Minibinder design against a Christiangramia lipocalin-like protein

The target is a lipocalin-like domain-containing protein from Christiangramia.

Target sequence: MTRFILIFSLVILSSCSKESEHFEMVDLSVQTLTGEWQLTRKYVSPGGEAIWENVKNGPVYKFSADNTFQYSEEHCLSGTYSLNDDTLNLICSDSDDIRSYHISEITTGSLEISFTGCIESCIYYYEKR

Starting binder sequence: MDKILEILLRLKKAKSEEEREELFRELREEIRRIIEENGYDFSDEEIDEIFEKLRKRVELAIKNNASSRFYEELFENFKKYLKRRMEEAQ

Predicted structure:
């Protein structure tokens, strides 16, 4: 009797660990975008072949269900956003700046976007907080 | 290379398809001129490939009513790309 309980506990711990390793693909929507997303990696060219770089304490996007956003860094700190297919448009409240990103992937825990002004790959990888 | 940015900002302000097509023609010719000034002999196909990468981004920027800052960032990225393409030709 007691050994079945211990086995059960181990399975539970393993299941929790697996969930943290696997993000499920989701459809892009206001609902799936809503949340806080921290930049943790970027794939950019330093002047040659693009490389992945880790980002420590990266900036955070907060997207809200009312189509507003906040950002923890840069001059475009808040505003409204819109989604058109795989394009995210940010309209800054505090400037004339309009920024557009292509969303290549969104999962339950990750967001991968590229700035539409990049001629070659520039990929920004965010993790949900 | 600043001529490219000037043409991009004129594309932002263009009000007709005819004006845009003329500016795109100027843009392609400026790209060719820069490549030739740097001593490279690119084919028309290679020039068109480079031009089309920029044109696609500008068309998206026009559709999205992008800011002047977007066009400035696009220009900086294009400069890096063009330098890389010319270095690959050596």
């Amino acid at each position: 009797m007691t050994r079945f309980i211990l086995i059960f506990s181990l399975v539970i711990l393993s299941s929790c660990s697996k969930e943290s390793e696997h993000f499920e693909m989701v459809d892009l929507s206001v609902q799936t975008l809503t949340g806080e997303w921290q930049l943790t990696r970027k794939y950019v060219s330093p002047g040659g072949e693009a490389i992945w770089e880790n980002v420590k304490n990266g900036p955070v996007y907060k997207f809200s269900a009312d189509n507003t956003f906040q950002y923890s860094e840069e001059h475009c700190l808040s505003g409204t956003y819109s989604l058109n297919d795989d394009t995210l448009n940010l309209i800054c409240s505090d400037s004339d700046d309009i920024r557009s990103y292509h969303i290549s992937e969104i999962t339950t825990g990750s967001l991968e976007i590229s700035f539409t002004g990049c001629i070659e790959s520039c990929i920004y990888y965010y993790e949900k907080r | 290379m600043d001529k490219i940015l000037e043409i991009l900002l004129r594309l932002k302000k263009a009000k007709s398809e005819e004006e845009r097509e003329e500016l795109f023609r100027e843009l392609r010719e400026e790209i060719r001129r820069i490549i030739e000034e740097n001593g490279y002999d690119f084919s028309d196909e290679e020039i068109d490939e480079i031009f089309e990468k920029l044109r696609k981004r500008v068309e998206l920027a026009i559709k999205n009513n992008a800011s002047s800052r977007f066009y400035e960032e696009l220009f900086e990225n294009f400069k890096k790309y063009l330098k890389r393409r010319m270095e690959e030709a050596q």

Nothing here rests on measurement; all structures and effects on binding are predicted.

Mutant 1. Carrying N64Y, the binder was predicted to bind less well than the starting design, which served as the template. N64, in binder helix 3, lightly brushed the target's strand residues T87, N89, I98 and S100. The tyrosine variant could not be placed on the target with confidence. A large aromatic ring may be a poor fit where a small amide lay against this mostly polar surface.

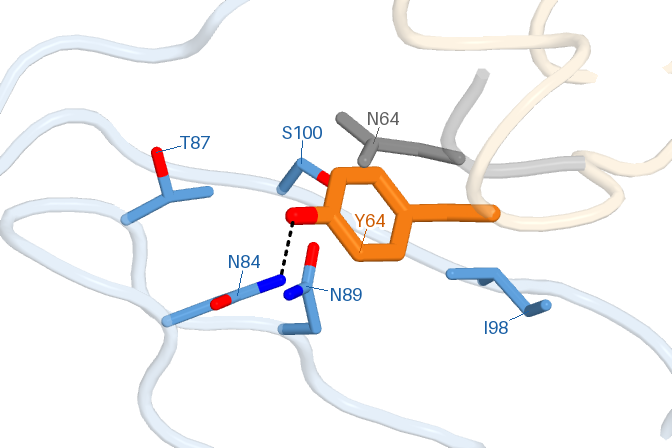
Binder edit N64Y near target N84, T87, N89, I98 and S100, with the old side chain in gray, the new one in orange and target residues in blue. In every panel, a dashed line is a polar contact in that particular model; a bond that most other predictions lack is treated as absent in the text.

Mutant 2. N77I in the binder greatly weakened predicted binding. N77, in helix 4, had formed a hydrogen bond to the backbone of target G117, and the variant had no reliable bound model. A glycine leaves the loop backbone accessible to a polar partner, a role that the hydrocarbon side chain of isoleucine cannot fill.

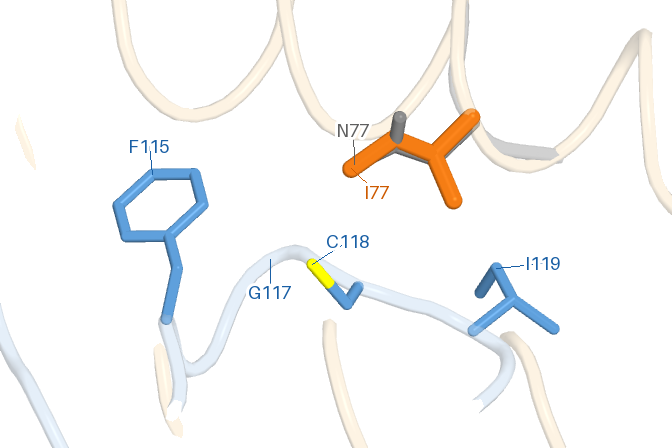
N77I laid onto the template's pose, with target F115, G117, C118 and I119.

Mutant 3. With F78N, the modelled binder held the target less firmly. F78 in helix 4 had rested against I119, a hydrophobic residue in the same target loop as G117. With asparagine, the binding arrangement became uncertain. The smaller, polar side chain probably gave I119 too little nonpolar cover.

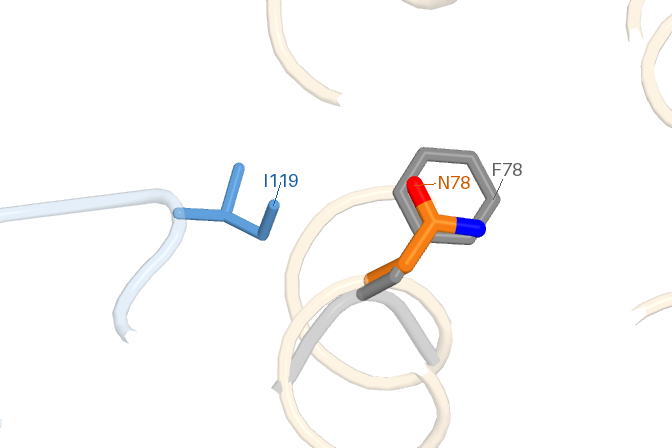
F78N laid onto the template's pose, beside target I119.

Mutant 4. The computed consequence of E73M for complex formation was a loss. In helix 4, E73 had made a salt bridge with target R99 while lying against target F115. No dependable pose emerged for the variant. Methionine could in principle still pack against the ring, so the missing negative charge opposite R99 is the likelier cause.

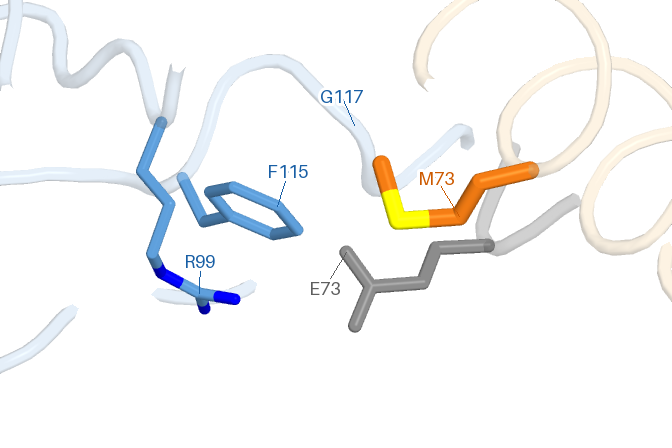
E73M with target R99, F115 and G117.

Mutant 5. The R69Q variant was a weaker predicted binder than the template. R69, near the start of helix 4, had lain against target H75 and D97, whereas the glutamine variant was not docked convincingly. Glutamine is polar but shorter and neutral, and may lack both the reach and the charge that suit a site beside an aspartate.

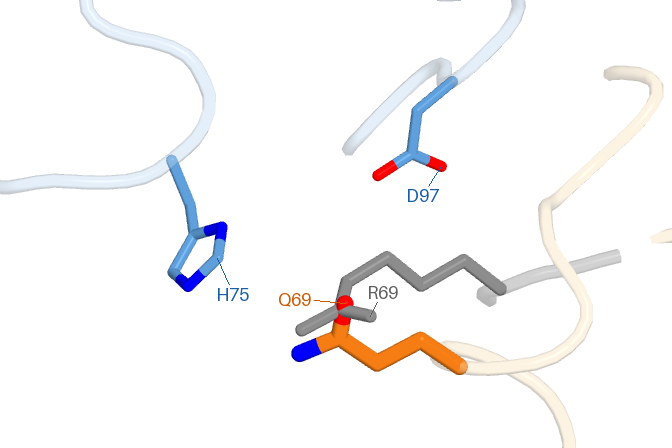
R69Q with target H75 and D97.

Mutant 6. Swapped into the template, D2E left predicted binding about the same. Position 2 lies in binder helix 1, and neither residue made lasting contact with the target. Little effect is expected from exchanging one acid for another away from the interface. The template remained the starting design.

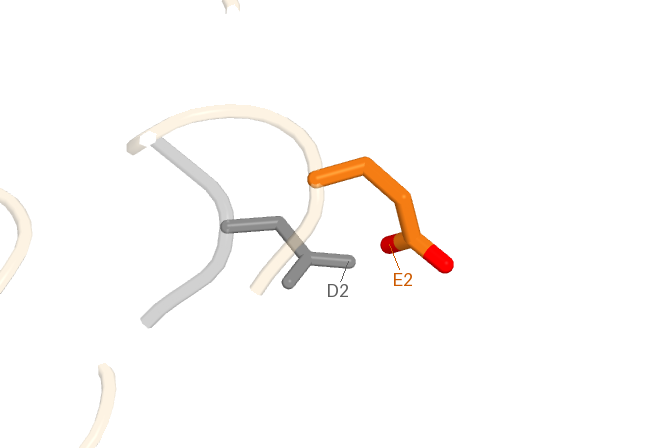
D2E, with no target residue close enough to be drawn.

Mutant 7. Carrying A66V, the binder was greatly improved in predicted binding. A66, in the loop between helices 3 and 4, had no stable target contact, and valine only grazed target I98 and S100. More happened around it: binder N64 settled against target N89, and binder S67 gained both packing against target I98 and a hydrogen bond to its backbone. The compact, branched side chain may have helped seat the binder's loop along the target strand. A66V was carried forward in the new template.

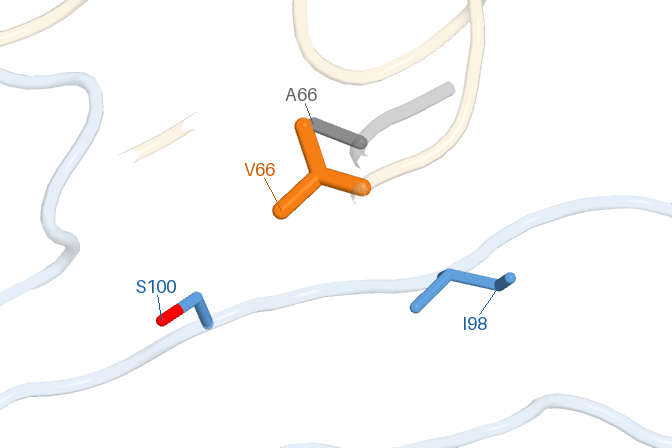
A66V with target I98 and S100.

Mutant 8. R69Y in the binder sharply weakened predicted binding. In the updated template, R69 lay against target H75 and D97, with a hydrogen bond to the first and a salt bridge to the second. The tyrosine variant yielded no trustworthy complex. Since both glutamine and tyrosine fell short, hydrogen-bonding ability alone seems insufficient here, and the long, positively charged side chain probably matters.

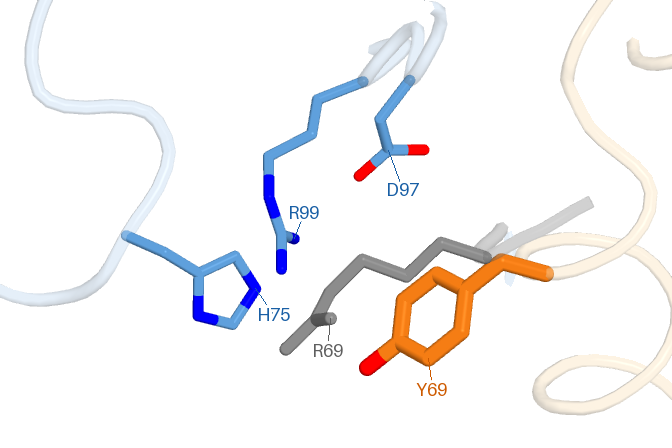
R69Y with target H75, D97 and R99.

Mutant 9. With N64I, the binder was predicted to hold the target far less firmly. The template's N64 now sat against target N89 and formed a hydrogen bond with target S100. Isoleucine cannot make that bond, and the variant's placement was unresolved. Together with N64Y, this suggests that the position needs a side chain that is both small and polar.

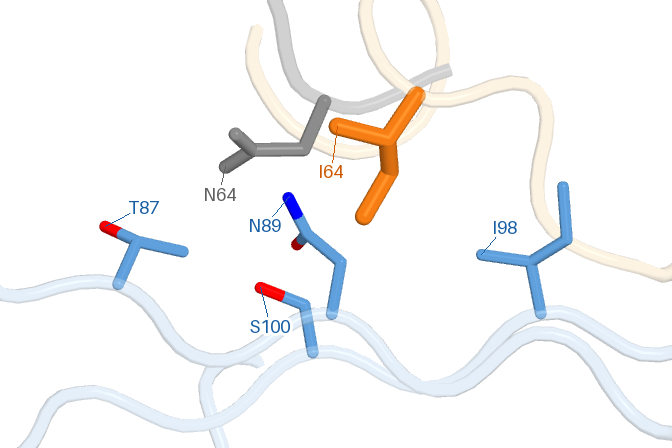
N64I with target T87, N89, I98 and S100.

Mutant 10. For Y81M, the predicted effect on complex formation was a large loss. Y81 in helix 4 had covered target I119 and E120, and the methionine variant did not settle into a credible pose. Tyrosine offers a broad, rigid face with a polar tip, which suits neighboring hydrophobic and acidic residues. A narrow, flexible methionine probably could not reproduce that fit.

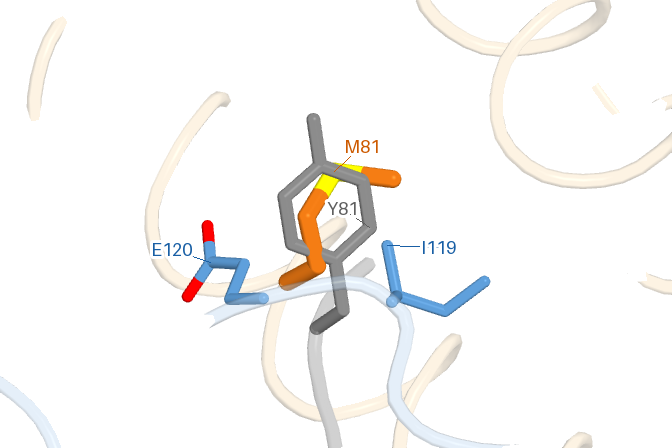
Y81M with target I119 and E120.

Mutant 11. The L74V variant was a much weaker binder than the template in the predictions. L74, in the middle of helix 4, had fitted against target G117 and I119. With valine, the bound position was left in doubt. Although still hydrophobic, valine is shorter and less favorable in a helix, so it may have failed to reach the target loop or disturbed the helix that faces it.

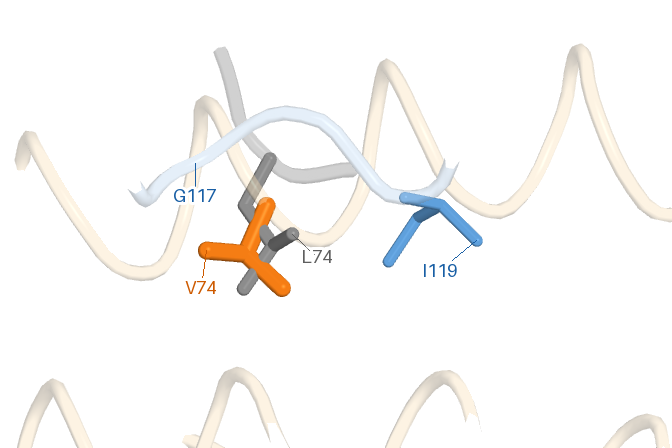
L74V with target G117 and I119.

Mutant 12. Swapped into the template, V66Q impaired predicted binding. Where valine had lightly touched target I98 and S100, glutamine made a hydrogen bond to S100. However, binder N64 lost its packing against target N89, and binder S67 lost its packing against target I98 along with a hydrogen bond to that residue's backbone. These were the very contacts that had arrived with A66V, and the new bond apparently did not make up for them.

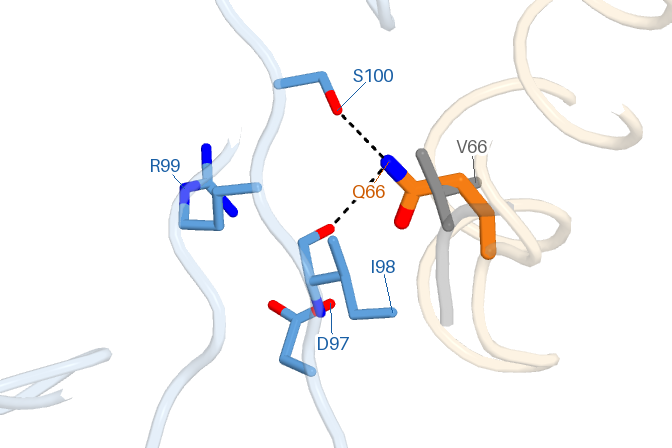
V66Q with target D97, I98, R99 and S100.

Mutant 13. Carrying R57H, the binder was severely impaired in modelled binding. R57 had reached from helix 3 to form a hydrogen bond with the backbone of target C118. The histidine variant gave no well-defined complex. Histidine can also form hydrogen bonds, but it is shorter and usually neutral, and probably could not span the distance to the loop.

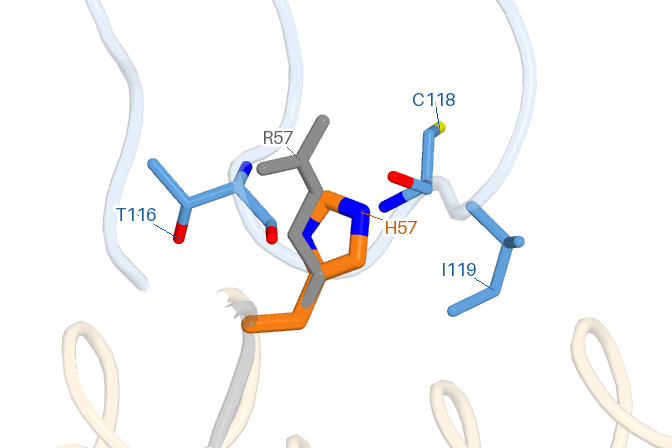
R57H laid onto the template's pose, with target T116, C118 and I119.

Mutant 14. L60E in the binder strengthened predicted binding. L60 in helix 3 had leaned on target T116 in the starting design but had no persistent contact in the current template. Glutamate made glancing contact with target H102 and T116. Elsewhere, binder N77 came against target C118, and binder R84 against target G47. An acid may suit a histidine and a threonine better than leucine does, though such light contacts only partly explain the gain. L60E joined A66V in the template.

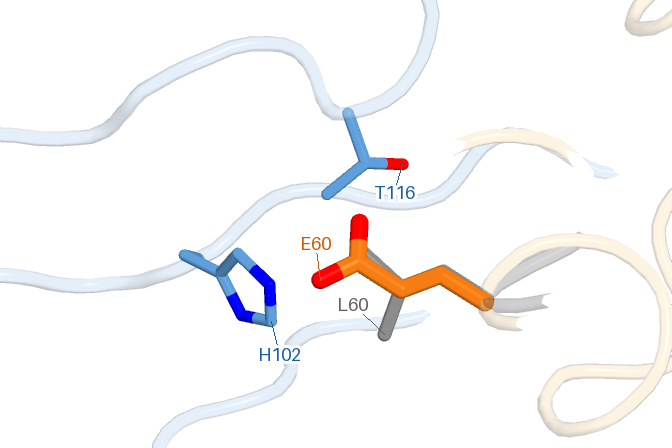
L60E with target H102 and T116.

Mutant 15. With F70S, the binder's computed hold on the target was far looser. F70 in helix 4 had spread across target F115, T116 and G117, whereas serine formed a hydrogen bond to the backbone of target I98. Binder R57 and N64 gained packing against target C118 and S100 respectively, while binder N77 lost its packing against C118. The new contacts apparently could not replace the broad aromatic surface at the center of the interface.

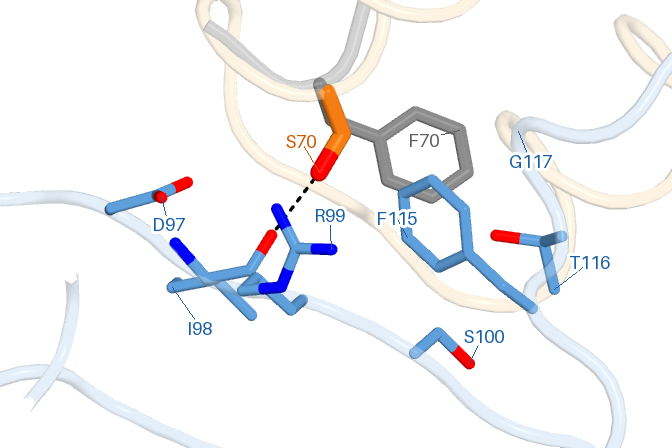
F70S with target D97, I98, R99, S100, F115, T116 and G117.

Mutant 16. N77L came with a large predicted loss in complex formation. The template's N77 was hydrogen-bonded to the backbone of target G117 and also touched target C118. No secure binding mode was found with leucine. Two differently shaped hydrophobic residues had now done badly here, which points to the missing amide hydrogen bond more than to branching.

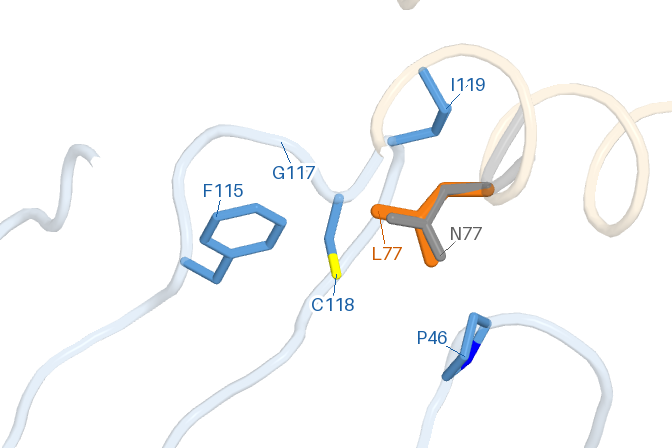
N77L laid onto the template's pose, with target P46, F115, G117, C118 and I119.

Mutant 17. The S67A variant was predicted to be a far weaker binder than the template. In the binder's loop, S67 had nestled against target D97 and I98, with a hydrogen bond to D97 and both side-chain and main-chain bonds to the I98 backbone. Alanine removes only the hydroxyl, yet the variant could not be positioned reliably. That hydroxyl probably anchors the loop to the target strand.

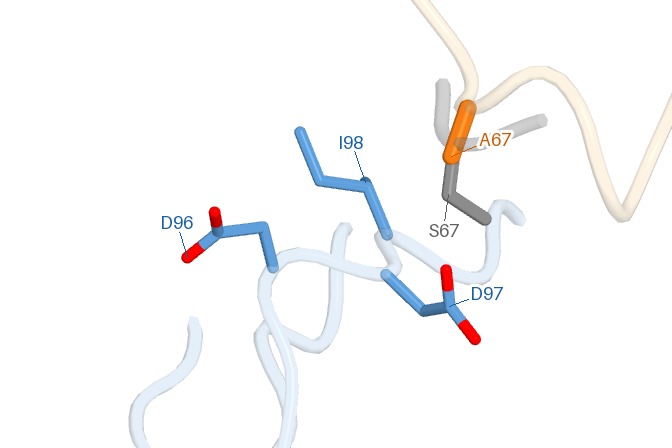
S67A with target D96, D97 and I98.

Mutant 18. Swapped into the template, V66L greatly impaired predicted binding. Leucine pressed more fully against target I98 and S100 than valine had. At the same time, binder N64 lost its hydrogen bond to target S100, and binder S67 lost its bonds to the target I98 backbone. As with glutamine, more direct contact came at the neighbors' expense. Valine seems large enough to support the loop, as alanine may not have been, without displacing it.

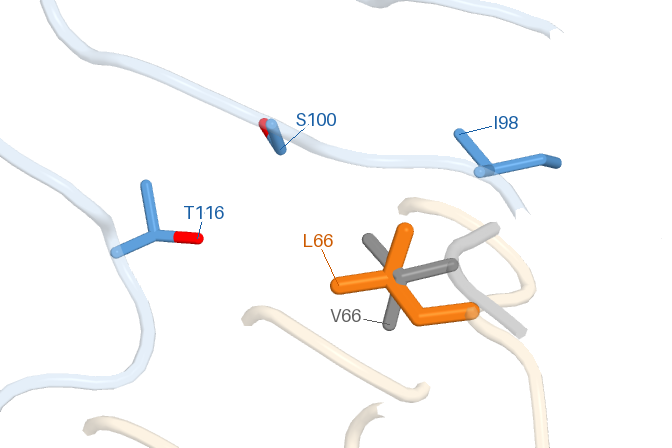
V66L with target I98, S100 and T116.

Mutant 19. Carrying S68D, the binder was improved in predicted binding. Neither serine nor aspartate kept up any contact with the target, so the contacts do not explain the gain. Position 68 begins helix 4, where a negative charge is generally favorable, and aspartate may have steadied the segment between binder S67 and R69. S68D was carried forward.

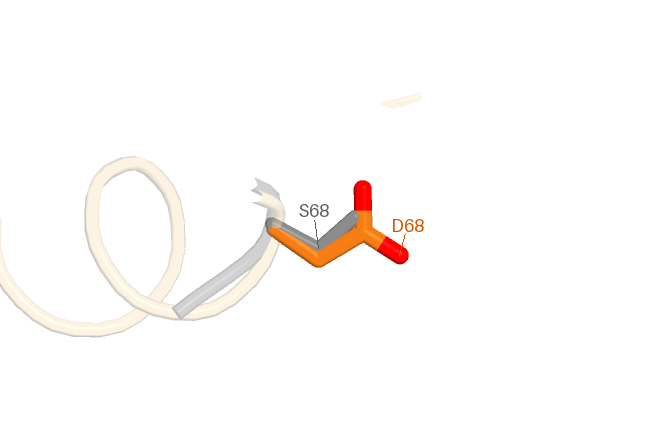
S68D, with no target residue close enough to be drawn.

The best design overall was mutant 19, which combined L60E+A66V+S68D. It was predicted to bind far better than the starting design, and its interface was modelled with confidence. In this complex, binder E60 formed a hydrogen bond with target H102, and binder R84 paired with target E120 while touching G47.

Final binder sequence: MDKILEILLRLKKAKSEEEREELFRELREEIRRIIEENGYDFSDEEIDEIFEKLRKRVEEAIKNNVSDRFYEELFENFKKYLKRRMEEAQ

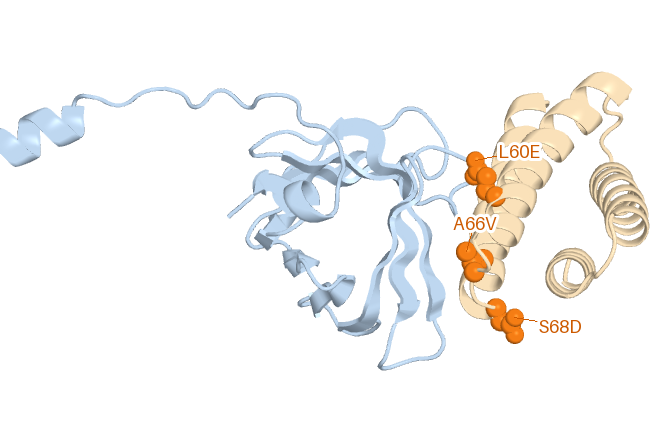
The whole final complex, with the target in pale blue, the binder in pale orange and the side chains that differ from the start as orange spheres.

The predictions favor a binder that covers the target's F115 to E120 segment with large side chains and gives its backbone polar partners. Binder F70, L74, F78 and Y81 supply the cover, with aromatic rings at 70, 78 and 81 and the reach of leucine at 74. The amide of N77 and the long side chain of R57 bond to the backbone of target G117 and C118. Binder K53, against target I119, and R84 also belong to this patch, but were never varied.

Along the neighboring target strands, the predictions favor matched polar groups: a small amide at binder position 64 for S100, a hydroxyl at 67 for D97 and the I98 backbone, arginine at 69 beside H75 and D97, and glutamate at 73 for R99 and at 60 for H102. A compact valine is preferred at 66, and aspartate at 68, possibly for the binder's own structure.

The predictions argue against shrinking the hydrophobic residues of helix 4, putting hydrophobic or aromatic side chains in place of N64 or N77, removing the S67 hydroxyl, and replacing R57, R69 or E73 with residues that lack their charge or reach. They also disfavor longer side chains at 66, where added contact with the target came with the loss of neighboring hydrogen bonds.